Shaping a small helical binder against a cyanobacterial RNA-binding protein

A tryptophan on one of the target's helices is the landmark of this site, with a tyrosine beside it and a methionine and several leucines nearby. The target is an RNA-binding protein from Cyanobacteriota, possibly just one domain of it, and the binder is a helical miniprotein of 69 residues. Nothing here is measured: every structure and every effect on binding is a prediction.

Target sequence: MAEAQWQRGKEWLERALALMGIPVAVKAPSAELVAACDAEAQWLVIDEMALTQQQLESLLGADGAPLDALQYWANTLLNQGLAPDAQSAYAIELNGYRQRRQQQLQELAERVAQQVRETGQESYIESLSSAERRQVHTWLKQYRDLETYSRGQEPNRYLAVRYRPERNPA

Starting binder: SNIEELKAEVVKLMWRLLVLAAKKGADEKEMEALLERFGEKLKDKLSEKELKEIIKEIKSKIKKVKKKN

Predicted complex (target, then binder):
């Protein structure tokens, strides 16, 4: 049942939104979304055409935090009591927000990697959430010549990027 | 109207609480109770006084959640 899990997620999300005063439909993901993002997730797409501008802004906030919270609660509540192999990953999209943010973070990671390679100096990425630091870290791990690590303390925690000491040939 | 402004404030605070609770890892029973308690009340039939009391309650809950470690 992937269809049953998706339908359960749809119903849960529609009910949660209605309880928050935003009674809008949840739609199936486009093929583009699935191809660009996590194909294994049950994608729940909020129908932005039914939202006022104020409702859209409330759901996205400055940094997607309301959308992330809904996603956290979907995963927590819909998987409650299920064996690990029966659980599903739920992802919630609105107005292409996750797709655009993922592209922005990937572009940022690539720019920083190029900057380190060109200068030989450690570079820093500030103003990322904990989840965003993990995404950028994961992408940069693909580069054998670079290492990344988080430094500092919240809210001033940042991601540092540099050459691996043993992989910087003369 | 003032009623609609207060309802909008309740919704804004509920989103703030949902976000904060998720960041702190609050349990699912707490979250279900919050959604039920405040979501049903937003649908209709609340006086200005009742809405102001809901706002105070949500603000108090936000403060308590911020103190959790």
């Amino acid at each position: 049942m992937a269809e049953a899990q998706w339908q359960r997620g749809k119903e849960w999300l529609e009910r949660a939104l209605a309880l928050m005063g935003i009674p809008v439909a949840v739609k199936a993901p486009s093929a583009e979304l699935v191809a660009a993002c996590d194909a294994e997730a049950q994608w729940l797409v909020i129908d932005e055409m039914a939202l006022t501008q104020q409702q859209l802004e409330s759901l996205l906030g400055a940094d997607g935090a309301p959308l992330d919270a809904l996603q956290y609660w979907a995963n927590t509540l819909l998987n409650q009591g299920l064996a690990p192999d029966a659980q599903s990953a739920y992802a919630i999209e609105l107005n292409g927000y996750r797709q655009r943010r993922q592209q922005q973070l990937q572009e940022l990671a690539e720019r920083v990697a190029q900057q380190v390679r060109e200068t030989g100096q450690e570079s820093y990425i500030e103003s990322l959430s904990s989840a965003e630091r993990r995404q950028v870290h994961t992408w940069l791990k693909q580069y054998r010549d670079l290492e990344t690590y988080s430094r500092g303390q919240e809210p001033n925690r940042y991601l540092a990027v540099r050459y691996r000491p043993e992989r910087n040939p003369a | 109207s003032n009623i609609e402004e207060l309802k909008a404030e309740v919704v804004k605070l509920m989103w703030r609480l949902l976000v904060l609770a998720a960041k702190k890892g609050a349990d699912e029973k707490e979250m279900e109770a919050l959604l039920e308690r405040f979501g049903e009340k937003l649908k209709d039939k609340l006086s200005e006084k009742e809405l102001k009391e809901i706002i105070k309650e949500i603000k108090s809950k936000i403060k308590k959640v911020k103190k959790k470690n």

Each candidate is made from the best design so far, the baseline, and compared with it. Edited residues are always the binder's, and the residues they touch are the target's.

1. The first candidate combines Trp15 to Glu, Val19 to Ala, Leu35 to Ile and Lys43 to Arg. Trp15, on helix 1, lies against target Met20, Leu59, Pro66 and Leu70, and Val19 against Ala65, Pro66 and Ala69. Leu35, on helix 2, meets Met20, while the loop residue Lys43 grazes Leu19. By the model's reckoning this is a weaker binder, with no reliable placement on the target. Putting a carboxylate in that greasy patch is the likeliest cause, though the edits cannot be separated.

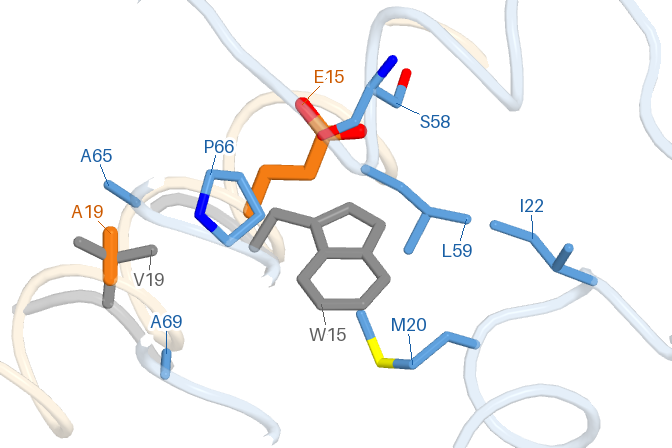
Trp15 to Glu and Val19 to Ala, overlaid on the baseline pose near target Met20, Leu59 and Pro66, with old side chains gray, new ones orange and target residues blue. These views use one predicted model apiece and draw its polar contacts as dashes; a bond that most other predictions lack is treated as absent in the text.

2. Next come Trp15 to Tyr, Ala22 to Ser, Glu28 to Met and Glu40 to Gly. Trp15 occupies its nonpolar patch, Ala22 touches target Ala69, Tyr72 and Trp73, Glu28 meets Leu77 and Gln80, and Glu40 brushes Leu19. Introducing these edits is predicted to lower binding, and no convincing complex forms. Tyrosine may cover the patch less well than an indole, and glycine may weaken helix 2.

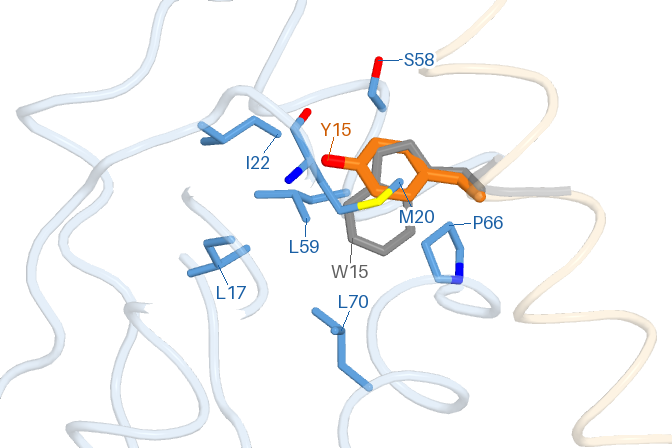
Trp15 to Tyr, overlaid on the baseline pose among target Met20, Leu59, Pro66 and Leu70.

3. The edits are Leu18 to Tyr, Glu28 to Gln, Leu35 to Val and Leu42 to Phe. Leu18 rests on target Met20 and has a backbone hydrogen bond to Trp73. Glu28 lies by Leu77 and Gln80, Leu35 meets Met20, and Leu42 just reaches Leu19. Swapped into the baseline, the set impairs modelled binding and leaves the pose uncertain. Enlarging one leucine and shortening another may spoil the fit around Met20.

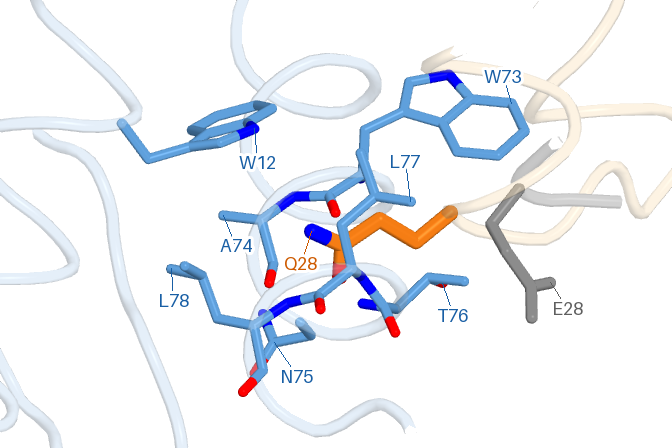
Glu28 to Gln, overlaid on the baseline pose near target Trp12, Trp73 and Leu77.

4. Glu28 to Tyr stands alone, replacing the helix 2 acid that lies against target Leu77 and Gln80. Judged against the baseline, the predicted hold is far firmer, and this becomes the new baseline. The tyrosine nestles against target Trp12, Trp73 and Leu77, although binder Leu18 loses its hydrogen bond. A ring presumably suits this hydrophobic surface better than a charge that prefers water.

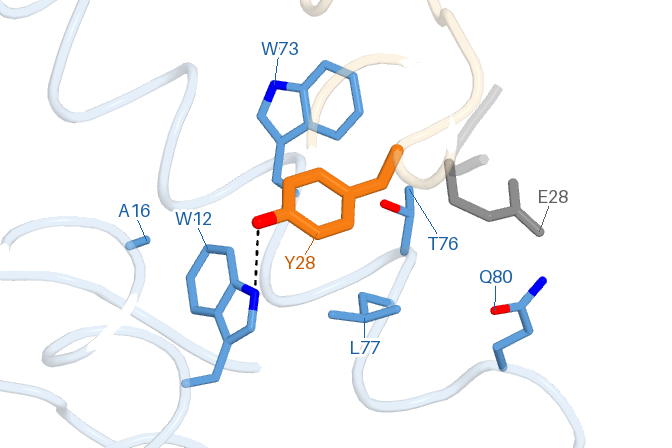
Glu28 to Tyr, with target Trp12, Trp73, Leu77 and Gln80.

5. Val11 to Ile is paired with Lys29 to Leu. The valine, on helix 1, skims target Met20, and the lysine, on helix 2, skims Gln80. The model rates the candidate a stronger binder, so both edits are kept. Ile11 lightly touches Met20 and Gly21, and Leu29 still only brushes Gln80. Elsewhere, binder Trp15 gains a hydrogen bond to the Met20 backbone, Leu18 recovers its bond to Trp73 and Val19 picks up Ala69, while Leu35 leaves Leu19. The benefit may come from better seating overall.

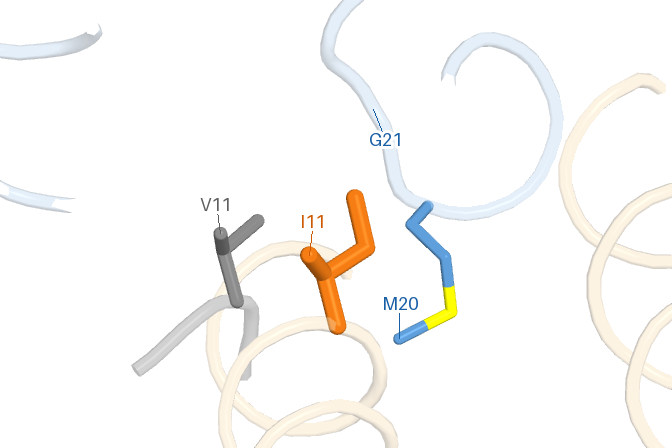
Val11 to Ile, beside target Met20 and Gly21.

6. This candidate carries Ala22 to Lys, Met31 to Val, Glu32 to Gln and Leu46 to Thr. Ala22 sits against target Ala69, Tyr72 and Trp73. On helix 2, Met31 touches Trp73 and Glu32 touches Leu77, while Leu46, in a loop, has no lasting contact. The edits are expected to raise binding, and all are carried forward. Lys22 lies along Asp68, Ala69 and Tyr72, Gln32 covers Trp73 and Leu77, and Val31 and Thr46 stay clear. Binder Trp15 trades Leu17 for Ile22 and Tyr28 gains Tyr72, though Leu18 loses its hydrogen bond and Val19 releases Ala69. A positive charge near target Asp68 and a neutral amide over the hydrophobic surface are both plausible contributors.

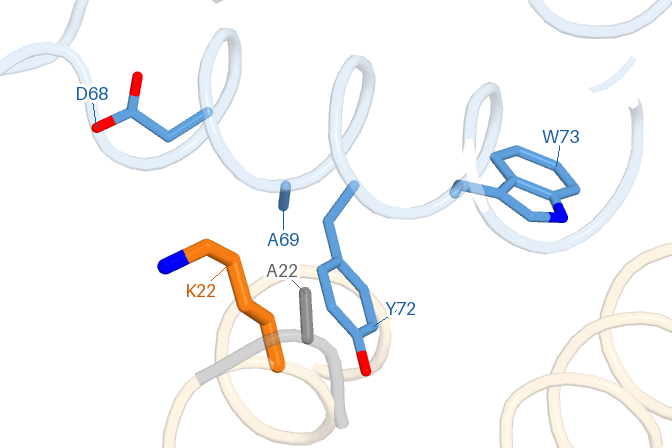
Ala22 to Lys, with target Asp68, Ala69, Tyr72 and Trp73.

7. Ala21 to Gln changes a helix 1 residue with no persistent target contact. In the model it severely impairs binding, and the baseline stays. The glutamine grazes target Trp73 and the binder shifts. Its Trp15 loses Ile22 and the hydrogen bond to Met20, and its Tyr28 loses Tyr72. There seems to be too little room here for a long side chain.

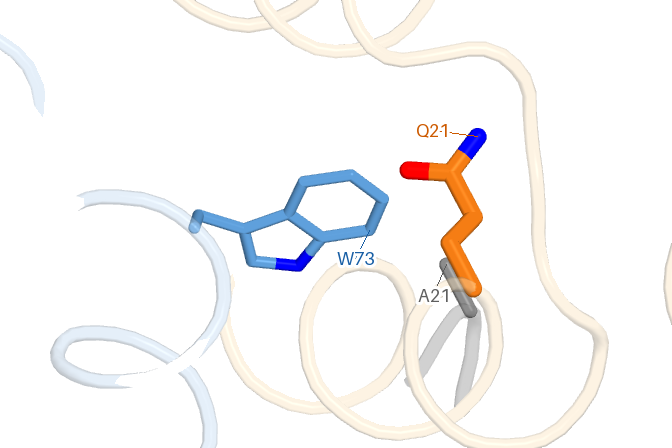
Ala21 to Gln, next to target Trp73.

8. Tyr28 to Pro comes with Glu50 to Lys. The tyrosine now leans on target Tyr72 and Trp73, while Glu50, on helix 3, is off the interface. The computed hold is neither appreciably firmer nor looser, so the baseline is unchanged. Pro28 contacts Trp73, Thr76 and Leu77, and Lys50 remains uninvolved. Binder Leu18 regains its bond to Trp73, which Ala21 and Lys22 also reach. Against that, Trp15 gives up Ile22 and its hydrogen bond, and Leu18 leaves Ala69. Gains and losses apparently balance.

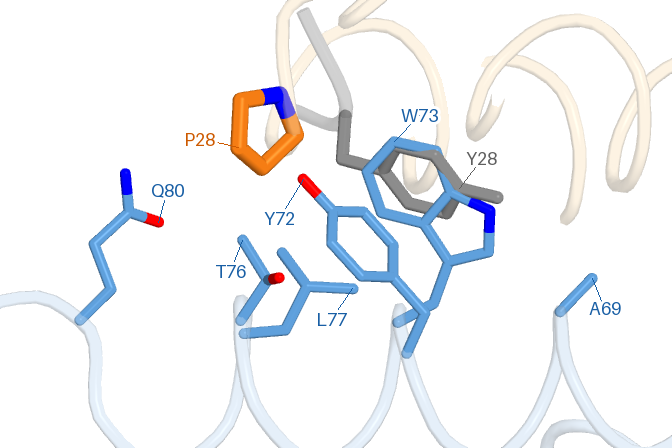
Tyr28 to Pro, among target Tyr72, Trp73, Thr76 and Leu77.

9. Met14 to Phe and Leu18 to Phe alter successive turns of helix 1. Both old residues press on target Met20, and Leu18 also meets Ala69 and Trp73. By the model's reckoning this is a much weaker binder, without a dependable pose. The surface stays hydrophobic, so the trouble is probably shape: rigid rings may not fit where slimmer chains do.

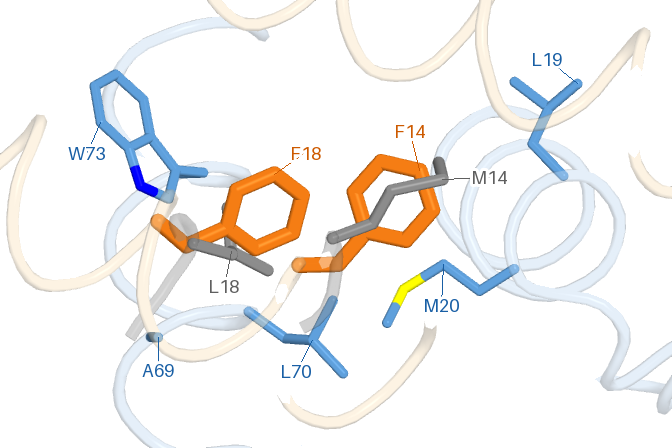
Met14 to Phe and Leu18 to Phe, with target Met20, Ala69 and Trp73.

10. Here the edits are Trp15 to Asp, Leu29 to Arg, Leu35 to Tyr and Gly39 to Trp. Trp15 hydrogen-bonds to target Met20 and also contacts Ile22, Leu59, Pro66 and Leu70. Leu29 rests on Gln80, Leu35 on Met20 and Trp73, and Gly39, on helix 2, grazes Leu19. Introducing them is predicted to lower binding sharply, and no clear arrangement emerges. Aspartate can replace neither the indole's surface nor its hydrogen-bond donor, and the added bulk may also interfere.

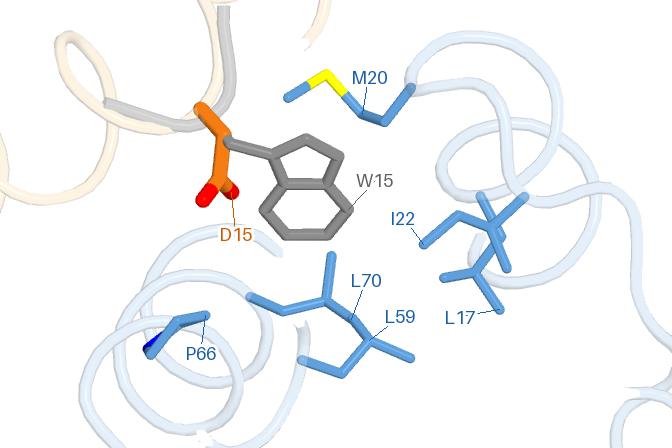
Trp15 to Asp, overlaid on the baseline pose among target Met20, Ile22, Leu59 and Leu70.

11. Ile3 to Leu accompanies Tyr28 to Pro. Ile3, early in helix 1, has no steady partner on the target, whereas Tyr28 contacts Tyr72 and Trp73. Swapped in, the pair scarcely alters predicted binding and is not adopted. Leu3 stays off the interface, and Pro28 meets Trp73, Thr76 and Leu77, with the same exchanges as in candidate 8.

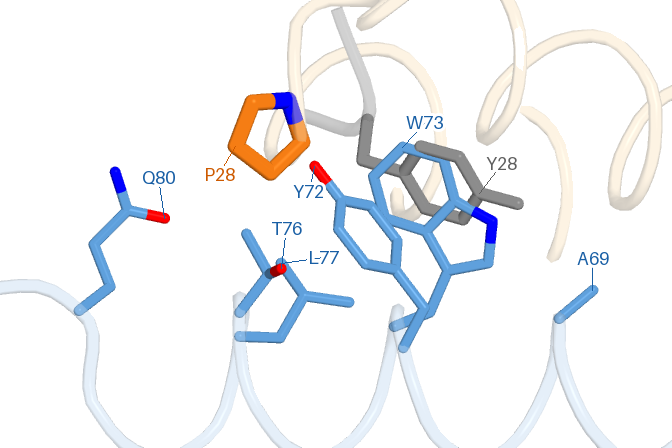
Tyr28 to Pro, with target Ala69, Trp73, Thr76 and Leu77.

12. Trp15 to Tyr is joined by Glu36 to Phe. The tryptophan spans the patch from target Met20 to Leu70, and the glutamate, on helix 2, just touches Leu19. The modelled hold is far looser than the baseline's, and the binder finds no settled position. As in candidate 2, aromatic character alone may not replace the indole, but Phe36 could share the blame.

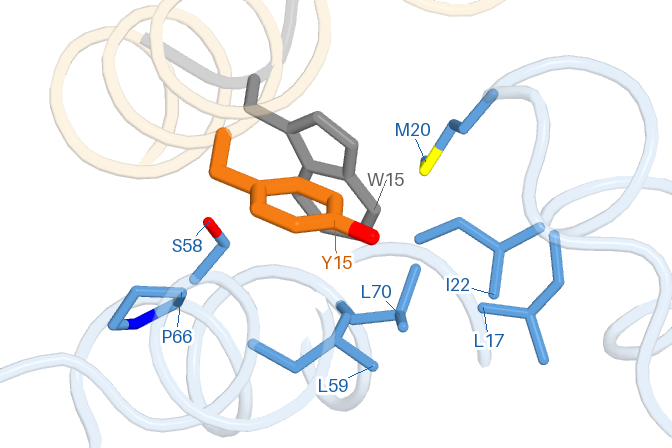
Trp15 to Tyr, near target Met20, Ile22, Leu59 and Pro66.

13. Tyr28 to Glu and Glu36 to Tyr exchange two helix 2 side chains, the first lying on target Tyr72 and Trp73, the second brushing Leu19. The model makes this a far weaker binder and cannot place it reliably. Undoing the gain of candidate 4 probably explains much of this, although Tyr36 may contribute.

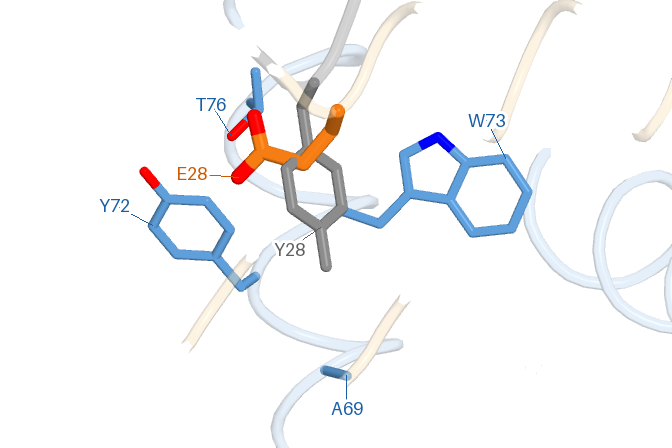
Tyr28 to Glu, overlaid on the baseline pose near target Tyr72 and Trp73.

14. Tyr28 to Pro is now made alone, removing the ring that rests on target Tyr72 and Trp73. It is expected to leave binding essentially intact, and the baseline keeps its tyrosine. Proline again meets Trp73, Thr76 and Leu77. Binder Leu18 and Gln32 gain hydrogen bonds to Trp73 and Trp12, respectively, while Trp15 loses its own. Aromaticity thus seems optional here, and proline is probably tolerated because it sits near the start of the helix.

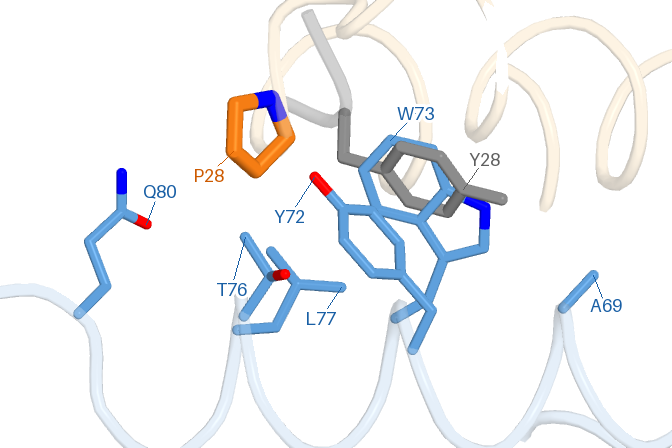
Tyr28 to Pro, beside target Tyr72, Trp73 and Leu77.

15. Lys22 to Gln is combined with Gln32 to Glu. The lysine runs along target Asp68, Ala69 and Tyr72, and the glutamine covers Trp73 and Leu77. Together the edits greatly impair computed binding. Gln22 contacts Ala69, Tyr72 and Trp73 but misses Asp68, and Glu32 only skims Leu77. Binder Trp15 loses its hydrogen bond, Leu18 leaves Met20, and Tyr28 trades Tyr72 for Leu77. This fits the charge argument of candidate 6, without showing which position matters more.

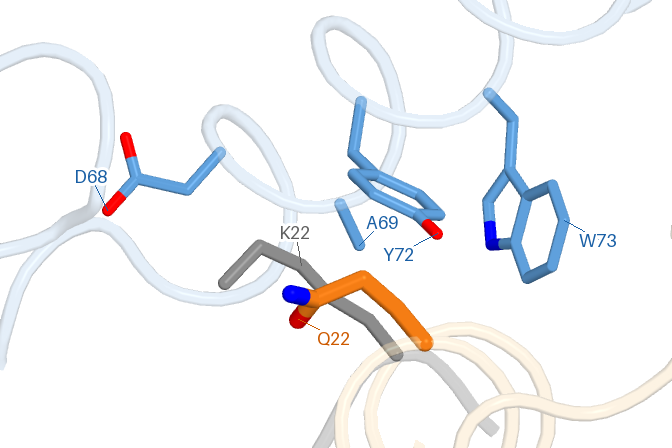
Lys22 to Gln, with target Asp68, Ala69, Tyr72 and Trp73.

16. Gln32 to Lys comes with Glu36 to Trp. Gln32 lies over target Trp73 and Leu77, and Glu36 has only a glancing contact with Leu19. The predicted hold is much looser, and the binder adopts a different pose. Lys32 meets Thr76, while Trp36 packs against and hydrogen-bonds to Thr76 and Gln80. These contacts apparently cannot make up for leaving the earlier arrangement.

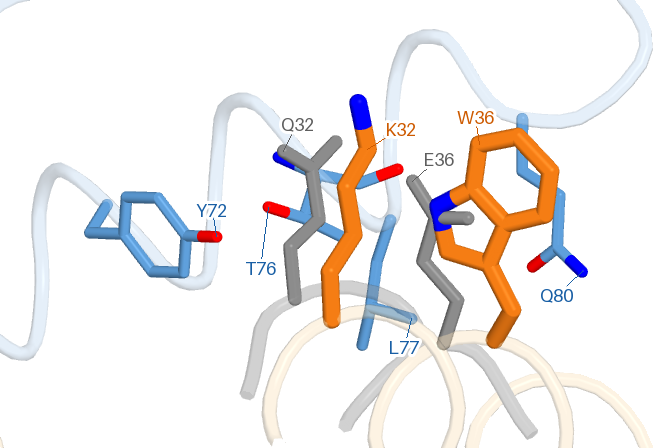
Gln32 to Lys and Glu36 to Trp near target Thr76 and Gln80, with the baseline overlaid on the candidate's pose.

17. Val19 to Trp is paired with Gly39 to Tyr. The valine fits against target Ala65 and Pro66, and the glycine passes close to Leu19. By the model's reckoning the candidate binds far more weakly, with no trustworthy pose. Large rings at either close approach could prop the surfaces apart.

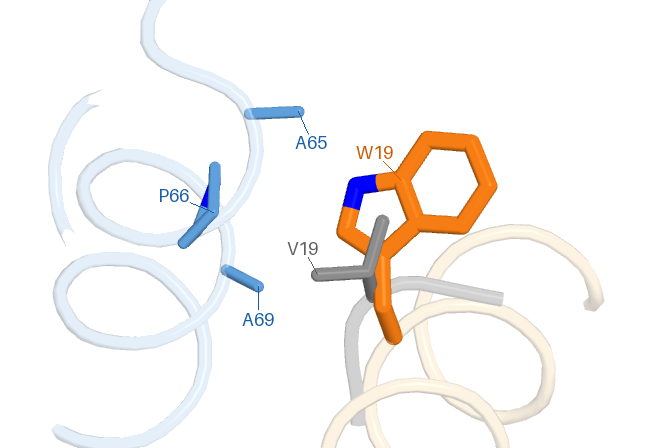
Val19 to Trp, overlaid on the baseline pose by target Ala65, Pro66 and Ala69.

The best design is candidate 6, with a confidently modelled interface and far stronger predicted binding than the start. It carries Val11 to Ile, Ala22 to Lys, Glu28 to Tyr, Lys29 to Leu, Met31 to Val, Glu32 to Gln and Leu46 to Thr.

Final binder: SNIEELKAEVIKLMWRLLVLAKKKGADYLEVQALLERFGEKLKDKTSEKELKEIIKEIKSKIKKVKKKN

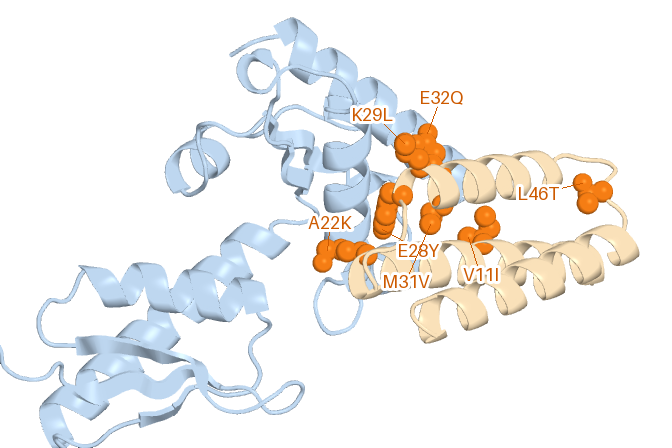
The final complex, with the target pale blue, the binder pale orange and side chains that differ from the start as orange spheres.

The predictions favor a close, largely nonpolar fit around target Met20 and Trp73. Binder Trp15 fills the patch formed by Met20, Ile22, Leu59, Pro66 and Leu70 and hydrogen-bonds to the Met20 backbone. Aliphatic or methionine side chains at binder positions 11, 14, 18 and 35 surround Met20, and a compact Val19 suits Ala65 and Pro66. Against Trp73, position 28 does best with a ring, tyrosine or proline, rather than glutamate. Lys22 near target Asp68 and a neutral Gln32 over Trp73 and Leu77 are favored together, with Leu29 by Gln80 at the edge.

The clearest thing to avoid is a long side chain such as glutamine at binder position 21. The predictions also discourage replacing Trp15, putting a charge at 32, or adding aromatic bulk at 14, 18, 19, 35, 36 or 39, though those warnings all come from combined edits.